Q: What chemical problem does this site on the DUF2188 domain-containing protein from Cupriavidus pose for a nanobody?

A: It mixes small nonpolar patches and an exposed tyrosine with charged side chains and a glycine-rich loop, so a binder must cover greasy surface while satisfying the polar groups beside it. All structures here, and all verdicts on whether binding strengthens, weakens or holds, are computed rather than measured.

Q: The target is MASKNIHVVPTYNGWAVQLEGGSGNEQRFTCQQHAIATGTEKAKRAKVELLIHGRDGQIHERNSFGQDTPDVQG

The starting nanobody is QVQLVESGGGLVQPGRSLRLSCAASGYTIKYAVVAWYRQAPGKQRELVASINFFDLTDYADSVKGRFTISRDNGKNTVYLQMNSLKPEDTAVYYCNVPGEDYWGQGTQVTVSS

Computed backbone of the complex, before any changes:
């Protein structure tokens, strides 16, 4: 399955960790820091980026995991 | 500056449908959490439905299965499809970006025989 980046996004009363492009089994949190912690763990395991949104919906932070070998061809 | 304009309300019989629109100007609604609230006379304003950037939706229990929130980013508009309307759905409906502290006039929905 193609890896998709992970987003920490607001909801009307908190935050959620969602895969890019659509909902699945999203996890919900009241606190952004807990959502970030969970999103970070997921992004590390999947070797994708974590995109952290502010309440305005804009991406405030982008953290890359596993992109350190784009030119390593073995 | 943000402006959200509600429309689509009216007087309808029980069991009928209405679609409310929340059109945004001065703000790109695609990235925002947008919520519909309603307030009936003598009652507190309550959440009806919300939708976020990735289409994660929330509904009040009283409207689940009857109302659907959706977004059309090309028109910068959020909709509330209200099916199987009941007299207790009578209220002024407002759309709002949670965290914004202003409310427009809303759109009146009246469900009566």
């Amino acid at each position: 399955m193609a890896s998709k980046n992970i987003h920490v996004v607001p909801t009307y009363n908190g935050w959620a960790v969602q895969l890019e492009g659509g909902s699945g089994n999203e996890q919900r949190f009241t606190c952004q820091q807990h959502a970030i912690a969970t999103g970070t763990e997921k992004a590390k395991r999947a070797k994708v980026e974590l995109l952290i949104h502010g309440r305005d919906g804009q991406i405030h932070e982008r953290n890359s995991f596993g992109q350190d070998t784009p030119d390593v061809q073995g | 500056q943000v402006q959200l304009v509600e429309s689509g309300g009216g007087l309808v019989q029980p069991g009928r449908s209405l679609r409310l629109s929340c059109a945004a100007s001065g703000y790109t609604i695609k990235y925002a959490v947008v919520a519909w609230y309603r307030q009936a006379p003598g009652k507190q304003r309550e959440l009806v439905a919300s939708i976020n950037f990735f289409d994660l939706t929330d509904y009040a229990d009283s409207v689940k299965g009857r109302f659907t929130i959706s977004r059309d980013n090309g028109k910068n508009t959020v909709y509330l499809q209200m099916n199987s309307l009941k007299p207790e759905d009578t209220a002024v409906y407002y759309c709002n970006v949670p965290g914004e502290d202003y409310w427009g006039q809303g759109t009146q929905v009246t469900v009566s025989s």

Numbering runs sequentially along each chain, not by an antibody scheme, and every replacement is in the binder. Is leucine in place of Phe53, which rests against target His53 from CDR2, an improvement?

A: Yes, a predicted improvement, and this mutant becomes the running best. Leu53 packs on target Val9 instead. A smaller aliphatic side chain may fit that nonpolar spot on the strand better than a ring does.

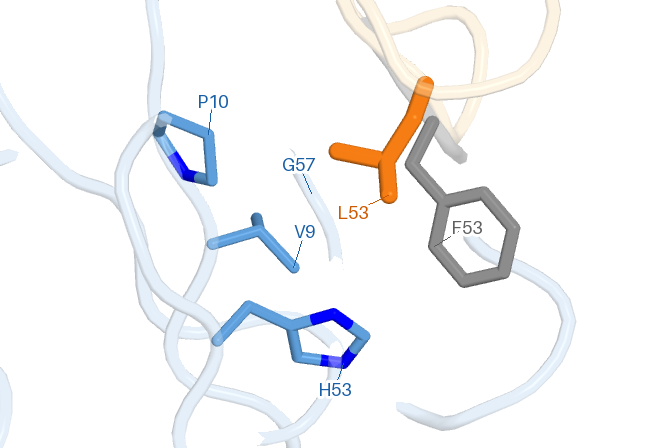
Leucine in place of Phe53 near target Val9 and His53, with the old side chain gray, the new one orange and target residues blue. Each close-up shows one of several predicted models, with close polar atoms joined by dashes; the text follows the consensus of the predictions, so the two can differ.

Q: Binder Ser50 touches target Tyr12, and Leu53 touches target Val9. Do tyrosine in place of Ser50 and isoleucine in place of Leu53 favor the complex?

A: They disfavor it in the prediction. Tyr50 reaches target Thr11 and Tyr12 and hydrogen-bonds to Glu26 and Arg28, while Ile53 meets target Val9 and His53. But binder Val33, Asn52 and Leu56 each lose a contact, so the added bulk may displace its neighbors.

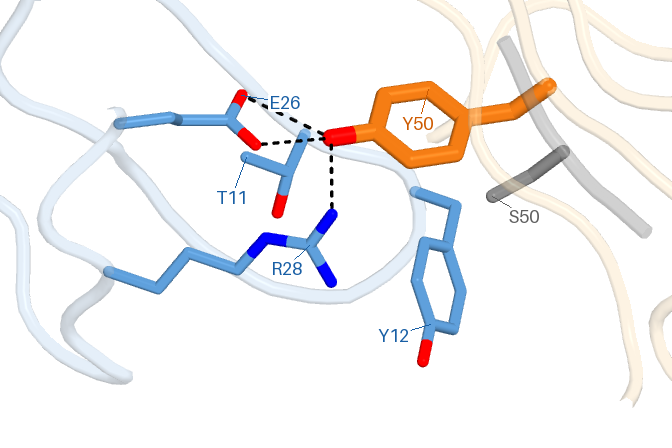
Tyrosine in place of Ser50, with target Thr11, Tyr12, Glu26 and Arg28.

Q: Binder Ala35, in CDR1, only grazes target Tyr12. Does binding rise with methionine in place of Ala35?

A: No, predicted binding falls sharply, and no reliable bound arrangement emerges. There may be too little room for a long side chain beside that tyrosine.

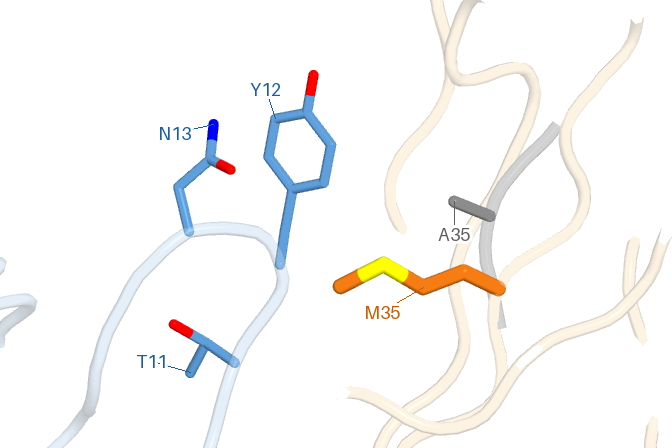
Methionine in place of Ala35, with target Thr11, Tyr12 and Asn13.

Q: Binder Leu56, in CDR2, lies against target Gln18, Glu26 and Arg28. Does arginine in place of Leu56 leave binding unchanged?

A: No, modelled binding goes down. Arg56 hydrogen-bonds to the backbone of target Gly22 and Gly24 and leans on Glu26. However, binder Val33 leaves target Tyr12, and Asn52 loses its bond to the target Pro10 backbone. With these neighbors, reaching the glycine loop seems to cost more than it returns.

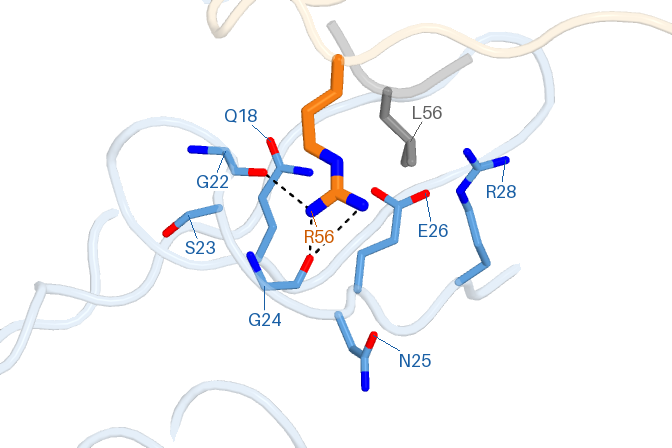
Arginine in place of Leu56, with target Gln18, Gly22, Gly24, Glu26 and Arg28.

Q: Would valine in place of Leu53 and glycine in place of Leu56 improve affinity? The first leucine covers target Val9, the second Gln18, Glu26 and Arg28.

A: No, predicted affinity drops steeply, with no dependable pose. Shortening both side chains probably strips too much packing from CDR2, though their shares cannot be separated.

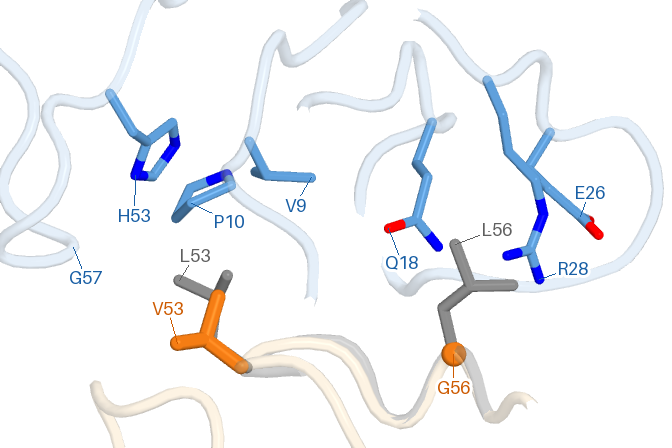
Valine in place of Leu53 and glycine in place of Leu56, overlaid on the earlier pose with target Val9, Gln18, Glu26 and Arg28.

Q: Binder Asp58, in CDR2, forms a salt bridge with target Arg28. What is the impact of methionine in place of Asp58?

A: Computed binding strength decreases greatly, and the binder finds no convincing placement. Methionine cannot pair with a charge, and this version of the interface apparently depends on that pairing.

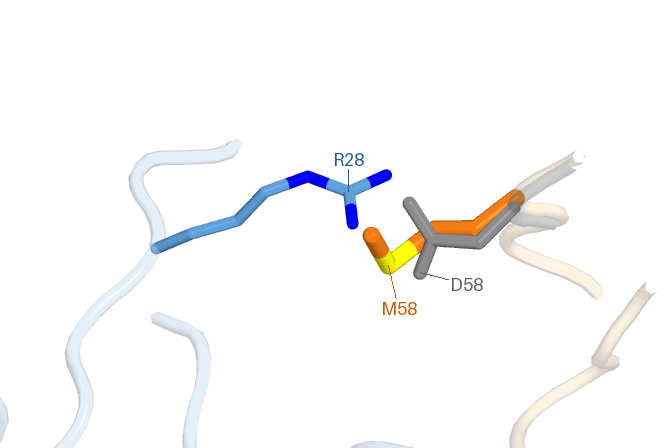
Methionine in place of Asp58, overlaid on the earlier pose with target Arg28.

Q: One mutant has isoleucine in place of Val33, histidine in place of Asn52, isoleucine in place of Phe54 and glutamate in place of Leu56. On the target, Val33 covers Pro10 to Tyr12, Asn52 bonds to Pro10 and Gln18, Phe54 spans His7, Val9, Gln18, Glu20 and Gly22, and Leu56 meets Gln18, Glu26 and Arg28. Is it an improvement?

A: No, a large predicted regression, without a trustworthy pose. Losing the broad ring and putting an acid near target Glu26 are both plausible causes, but neither is isolated.

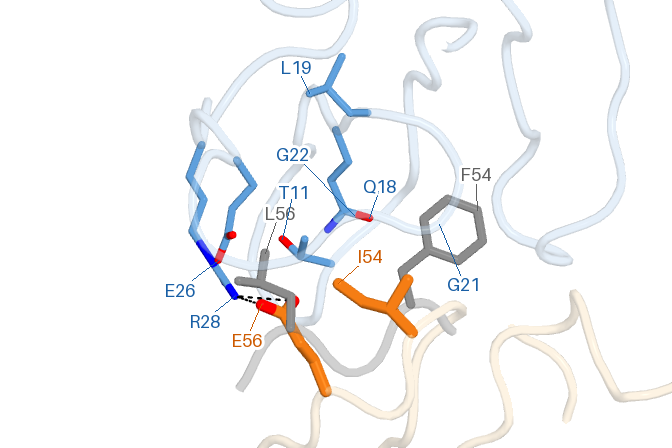
Isoleucine in place of Phe54 and glutamate in place of Leu56, with target Gln18, Gly22, Glu26 and Arg28.

Q: Does lysine in place of Leu56, on that same target patch of Gln18, Glu26 and Arg28, favor the complex?

A: It is strongly disfavored in the prediction, and no pose is credible. Positive charge alone is evidently insufficient. Lysine may give up leucine's packing without matching arginine's ability to bond to several backbone groups.

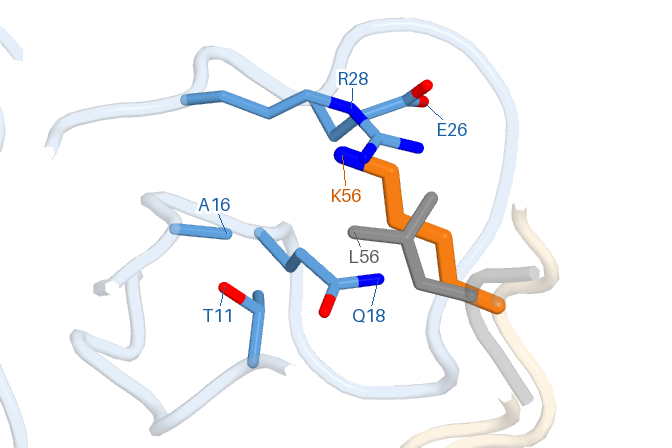
Lysine in place of Leu56, overlaid on the earlier pose with target Gln18, Glu26 and Arg28.

Q: Binder Tyr31, in CDR1, rests on target Gly57, and Asp58 pairs with target Arg28. Does binding rise with phenylalanine in place of Tyr31 and glycine in place of Asp58?

A: No, it is predicted to fall a long way, leaving the pose uncertain. Phenylalanine keeps the ring, so the missing salt bridge is the likelier cause.

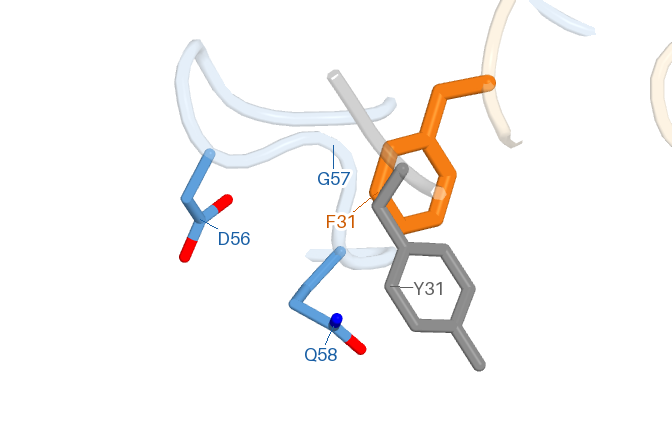
Phenylalanine in place of Tyr31, with target Asp56, Gly57 and Gln58.

Q: Do glutamine in place of Leu56 and glycine in place of Asp58 leave binding unchanged? Both original residues contact target Arg28, and the leucine also touches Gln18 and Glu26.

A: No, modelled binding goes far down, with no settled pose. Removing nonpolar packing and a charge pair together probably leaves this side of the site poorly held.

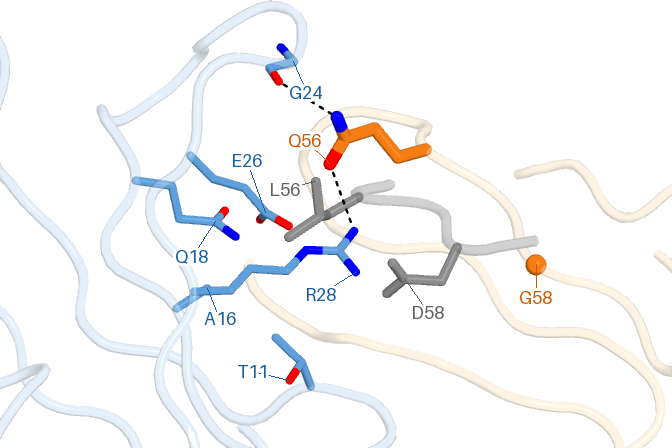
Glutamine in place of Leu56 and glycine in place of Asp58, with target Gln18, Glu26 and Arg28.

Q: Take asparagine in place of Tyr31, isoleucine in place of Asn52, arginine in place of Leu56 and tyrosine in place of Gly99. On the target, Tyr31 touches Gly57, Asn52 bonds to Pro10 and Gln18, and Leu56 covers Gln18, Glu26 and Arg28. Gly99, in CDR3, has no lasting contact. Does affinity improve?

A: Yes, predicted affinity improves, and all four enter the running best. Tyr99 packs on target Pro10, Thr11 and Arg55 and hydrogen-bonds to the Thr11 and Gly14 backbone. Arg56 bonds to the target Gly22 and Gly24 backbone and now forms a salt bridge with Glu26. Ile52 rests on target Thr11, Asn31 only brushes Gly57, and Leu53 gains target His53.

Arginine alone lowers predicted binding, so context matters. Perhaps it fits better once position 52 no longer needs a backbone bond, or perhaps Tyr99 outweighs its cost. No single replacement can take the credit.

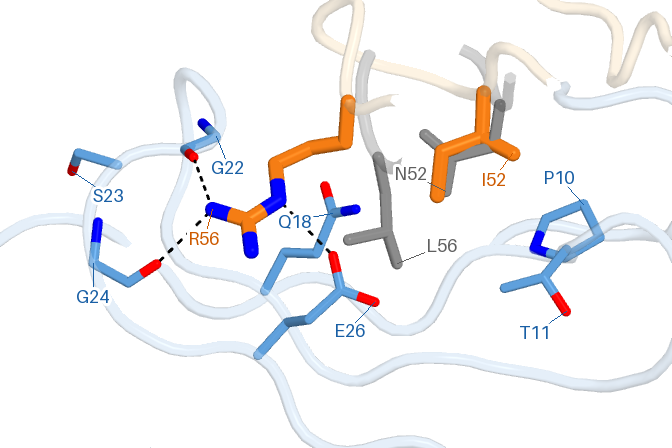
Isoleucine in place of Asn52 and arginine in place of Leu56, with target Thr11, Gly22, Gly24 and Glu26.

Q: In this running best, binder Asp58 touches target Tyr12 and pairs with Arg28. What is the impact of methionine in place of Asp58 now?

A: Predicted binding strength is about the same, so the aspartate stays. Met58 lies against target Thr11, Tyr12 and Arg28, while Tyr99 slips off Pro10. Packing seems able to substitute for the salt bridge here, perhaps because the new contacts elsewhere steady the binder.

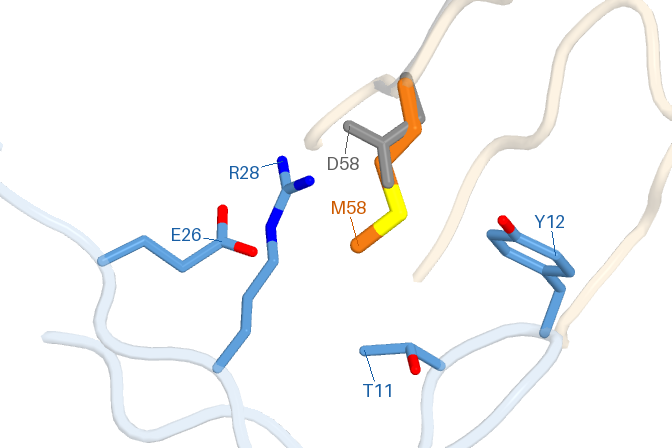
Methionine in place of Asp58, with target Thr11, Tyr12 and Arg28.

Q: Are valine in place of Tyr27 and glycine in place of Asp58 an improvement? Tyr27, in CDR1, skims target Asp56, while binder Asp58 holds target Tyr12 and Arg28.

A: No, a predicted regression. Neither new residue keeps a steady contact, and binder Arg56 and Tyr99 lose packing on target Gly22 and Pro10 respectively. Glycine offers neither charge nor packing, which is a likely cause, though valine may contribute.

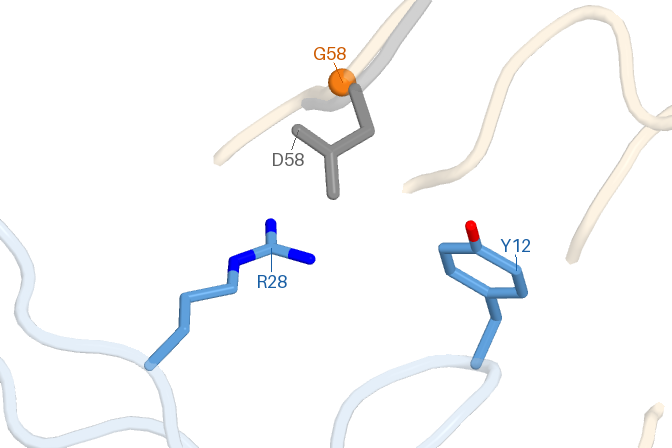
Glycine in place of Asp58, with target Tyr12 and Arg28.

Q: Consider arginine in place of Val33, leucine in place of Ser50, tyrosine in place of Ile52 and threonine in place of Phe54. The first three sit along target Pro10 to Tyr12, and Phe54 covers target His7 and Glu20 to Gly22. Is the complex favored?

A: It is heavily disfavored in the model, with no clear docking. Three larger side chains may crowd one short stretch of the target, while threonine covers less than the ring it replaces.

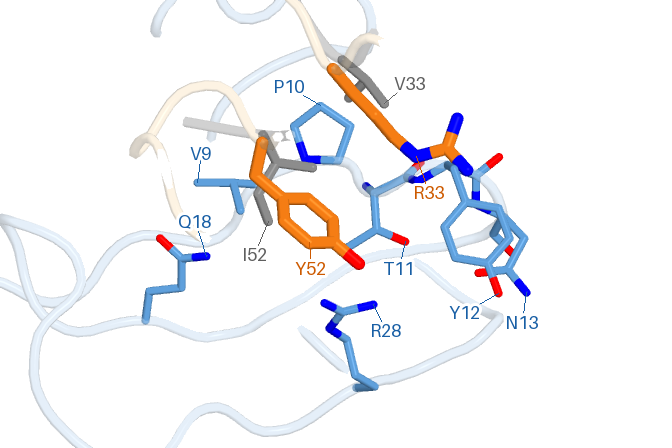
Arginine in place of Val33 and tyrosine in place of Ile52, overlaid on the earlier pose with target Pro10, Thr11 and Tyr12.

Q: Does binding rise with glutamate in place of Leu53 and leucine in place of Phe54? Leu53 sits on target Val9 and His53, and Phe54 on His7 and the glycine loop.

A: No, predicted binding falls markedly, and the binder docks differently. Glu53 only grazes target Asn25 and Glu26, and Leu54 has no stable partner. A charge probably suits the Val9 patch poorly, and the lost ring may compound that.

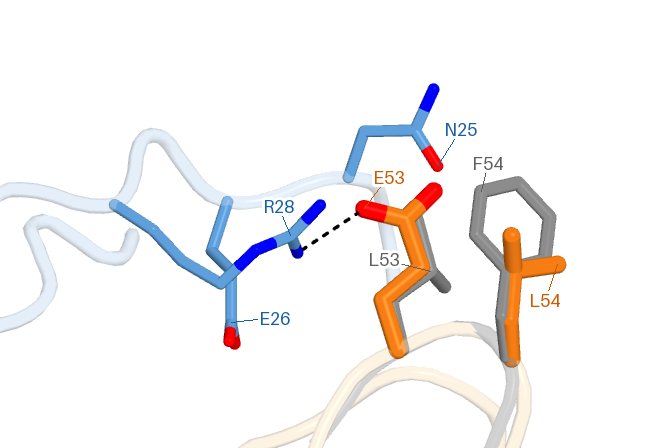
Glutamate in place of Leu53 and leucine in place of Phe54, with the old binder overlaid on the new pose near target Asn25, Glu26 and Arg28.

Q: Do leucine in place of Asn31, phenylalanine in place of Val33, isoleucine in place of Leu53 and valine in place of Phe54 leave binding unchanged? In order, the originals touch target Gly57 lightly, Pro10 to Tyr12, Val9 and His53, and His7 with the glycine loop.

A: No, computed binding goes down severely, in a different pose. Phe33 lands on target Val9 and Gln18, Leu31 and Ile53 merely brush the glycine loop, and Val54 holds nothing. All the new residues are hydrophobic, which suggests that shape matters as well as greasiness.

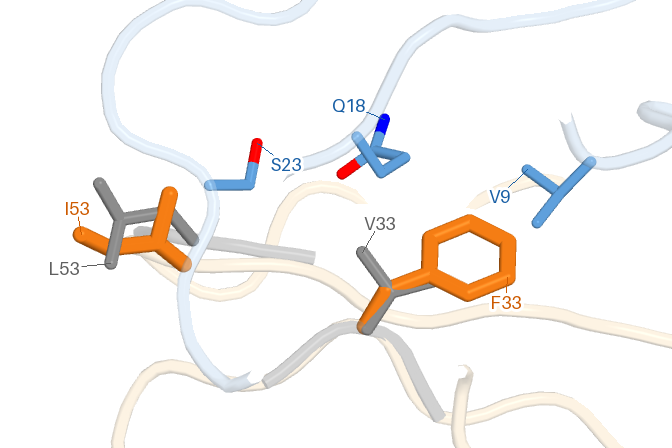
Phenylalanine in place of Val33 and isoleucine in place of Leu53, with the old binder overlaid on the new pose near target Val9, Gln18 and Ser23.

Q: Binder Thr28, in CDR1, has no steady contact, and Pro98, in CDR3, touches target Tyr12. Do asparagine in place of Thr28 and alanine in place of Pro98 improve affinity?

A: Yes, predicted affinity improves, and both join the running best. Neither new residue holds the target, and Tyr99 loses its packing on Pro10, so the contacts do not explain the gain. Removing proline might let CDR3 settle differently, but that is conjecture.

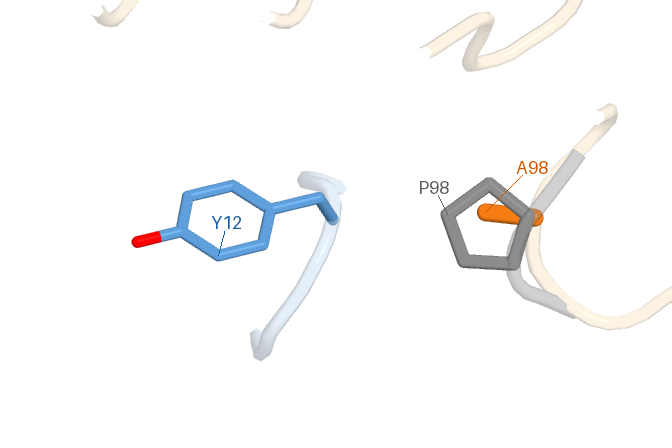
Alanine in place of Pro98, with target Tyr12.

Q: Binder Arg56 bonds to the target Gly22 and Gly24 backbone and pairs with Glu26. What is the impact of aspartate in place of Arg56?

A: Modelled binding strength decreases greatly. The new aspartate and the Leu53 backbone hydrogen-bond to target Gln18, but binder Asp58 leaves Tyr12. Aspartate forfeits the loop bonds and puts a negative charge near target Glu26, probably turning attraction into repulsion.

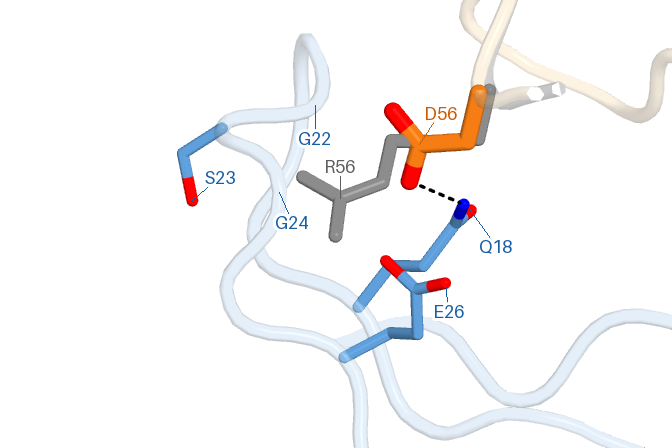
Aspartate in place of Arg56, with target Gln18, Gly22, Gly24 and Glu26.

Q: Which design is best overall?

A: The one carrying Asn28, Asn31, Ile52, Leu53, Arg56, Ala98 and Tyr99. It is predicted to bind far better than the start, though its modelled interface is only moderately certain.

Its sequence is QVQLVESGGGLVQPGRSLRLSCAASGYNIKNAVVAWYRQAPGKQRELVASIILFDRTDYADSVKGRFTISRDNGKNTVYLQMNSLKPEDTAVYYCNVAYEDYWGQGTQVTVSS

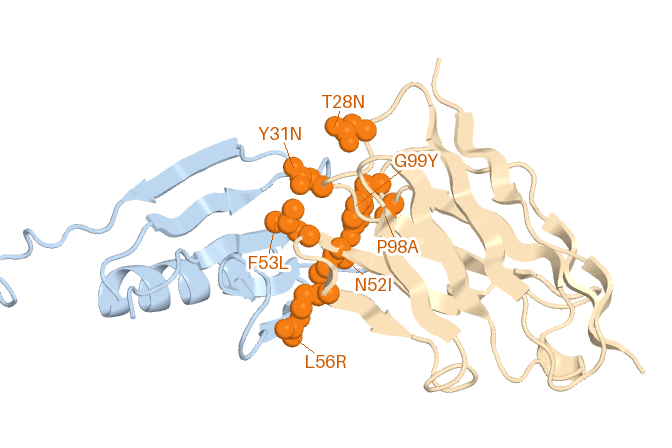
The whole final complex, with the target pale blue, the binder pale orange and side chains that differ from the start as orange spheres.

Q: What does this target want from a binder?

A: The predictions favor compact side chains around target Pro10 to Tyr12, supplied by binder Val33, Leu47, Ser50 and Ile52, with tyrosine at 99 bonding to that loop's backbone. They favor leucine at 53 against target Val9 and His53, and phenylalanine at 54 across His7 and the glycine loop. Arginine at 56 suits target Glu26 and the nearby backbone, but only alongside its companion replacements. Position 58 needs a side chain that engages target Arg28: aspartate, or methionine in the later interface.

They disfavor methionine at 35, lysine or an acid at 56, and glycine at 58. Enlarging 33 or 50 and shrinking 54 also look risky, although that evidence, like the evidence on glycine, comes only from combined replacements.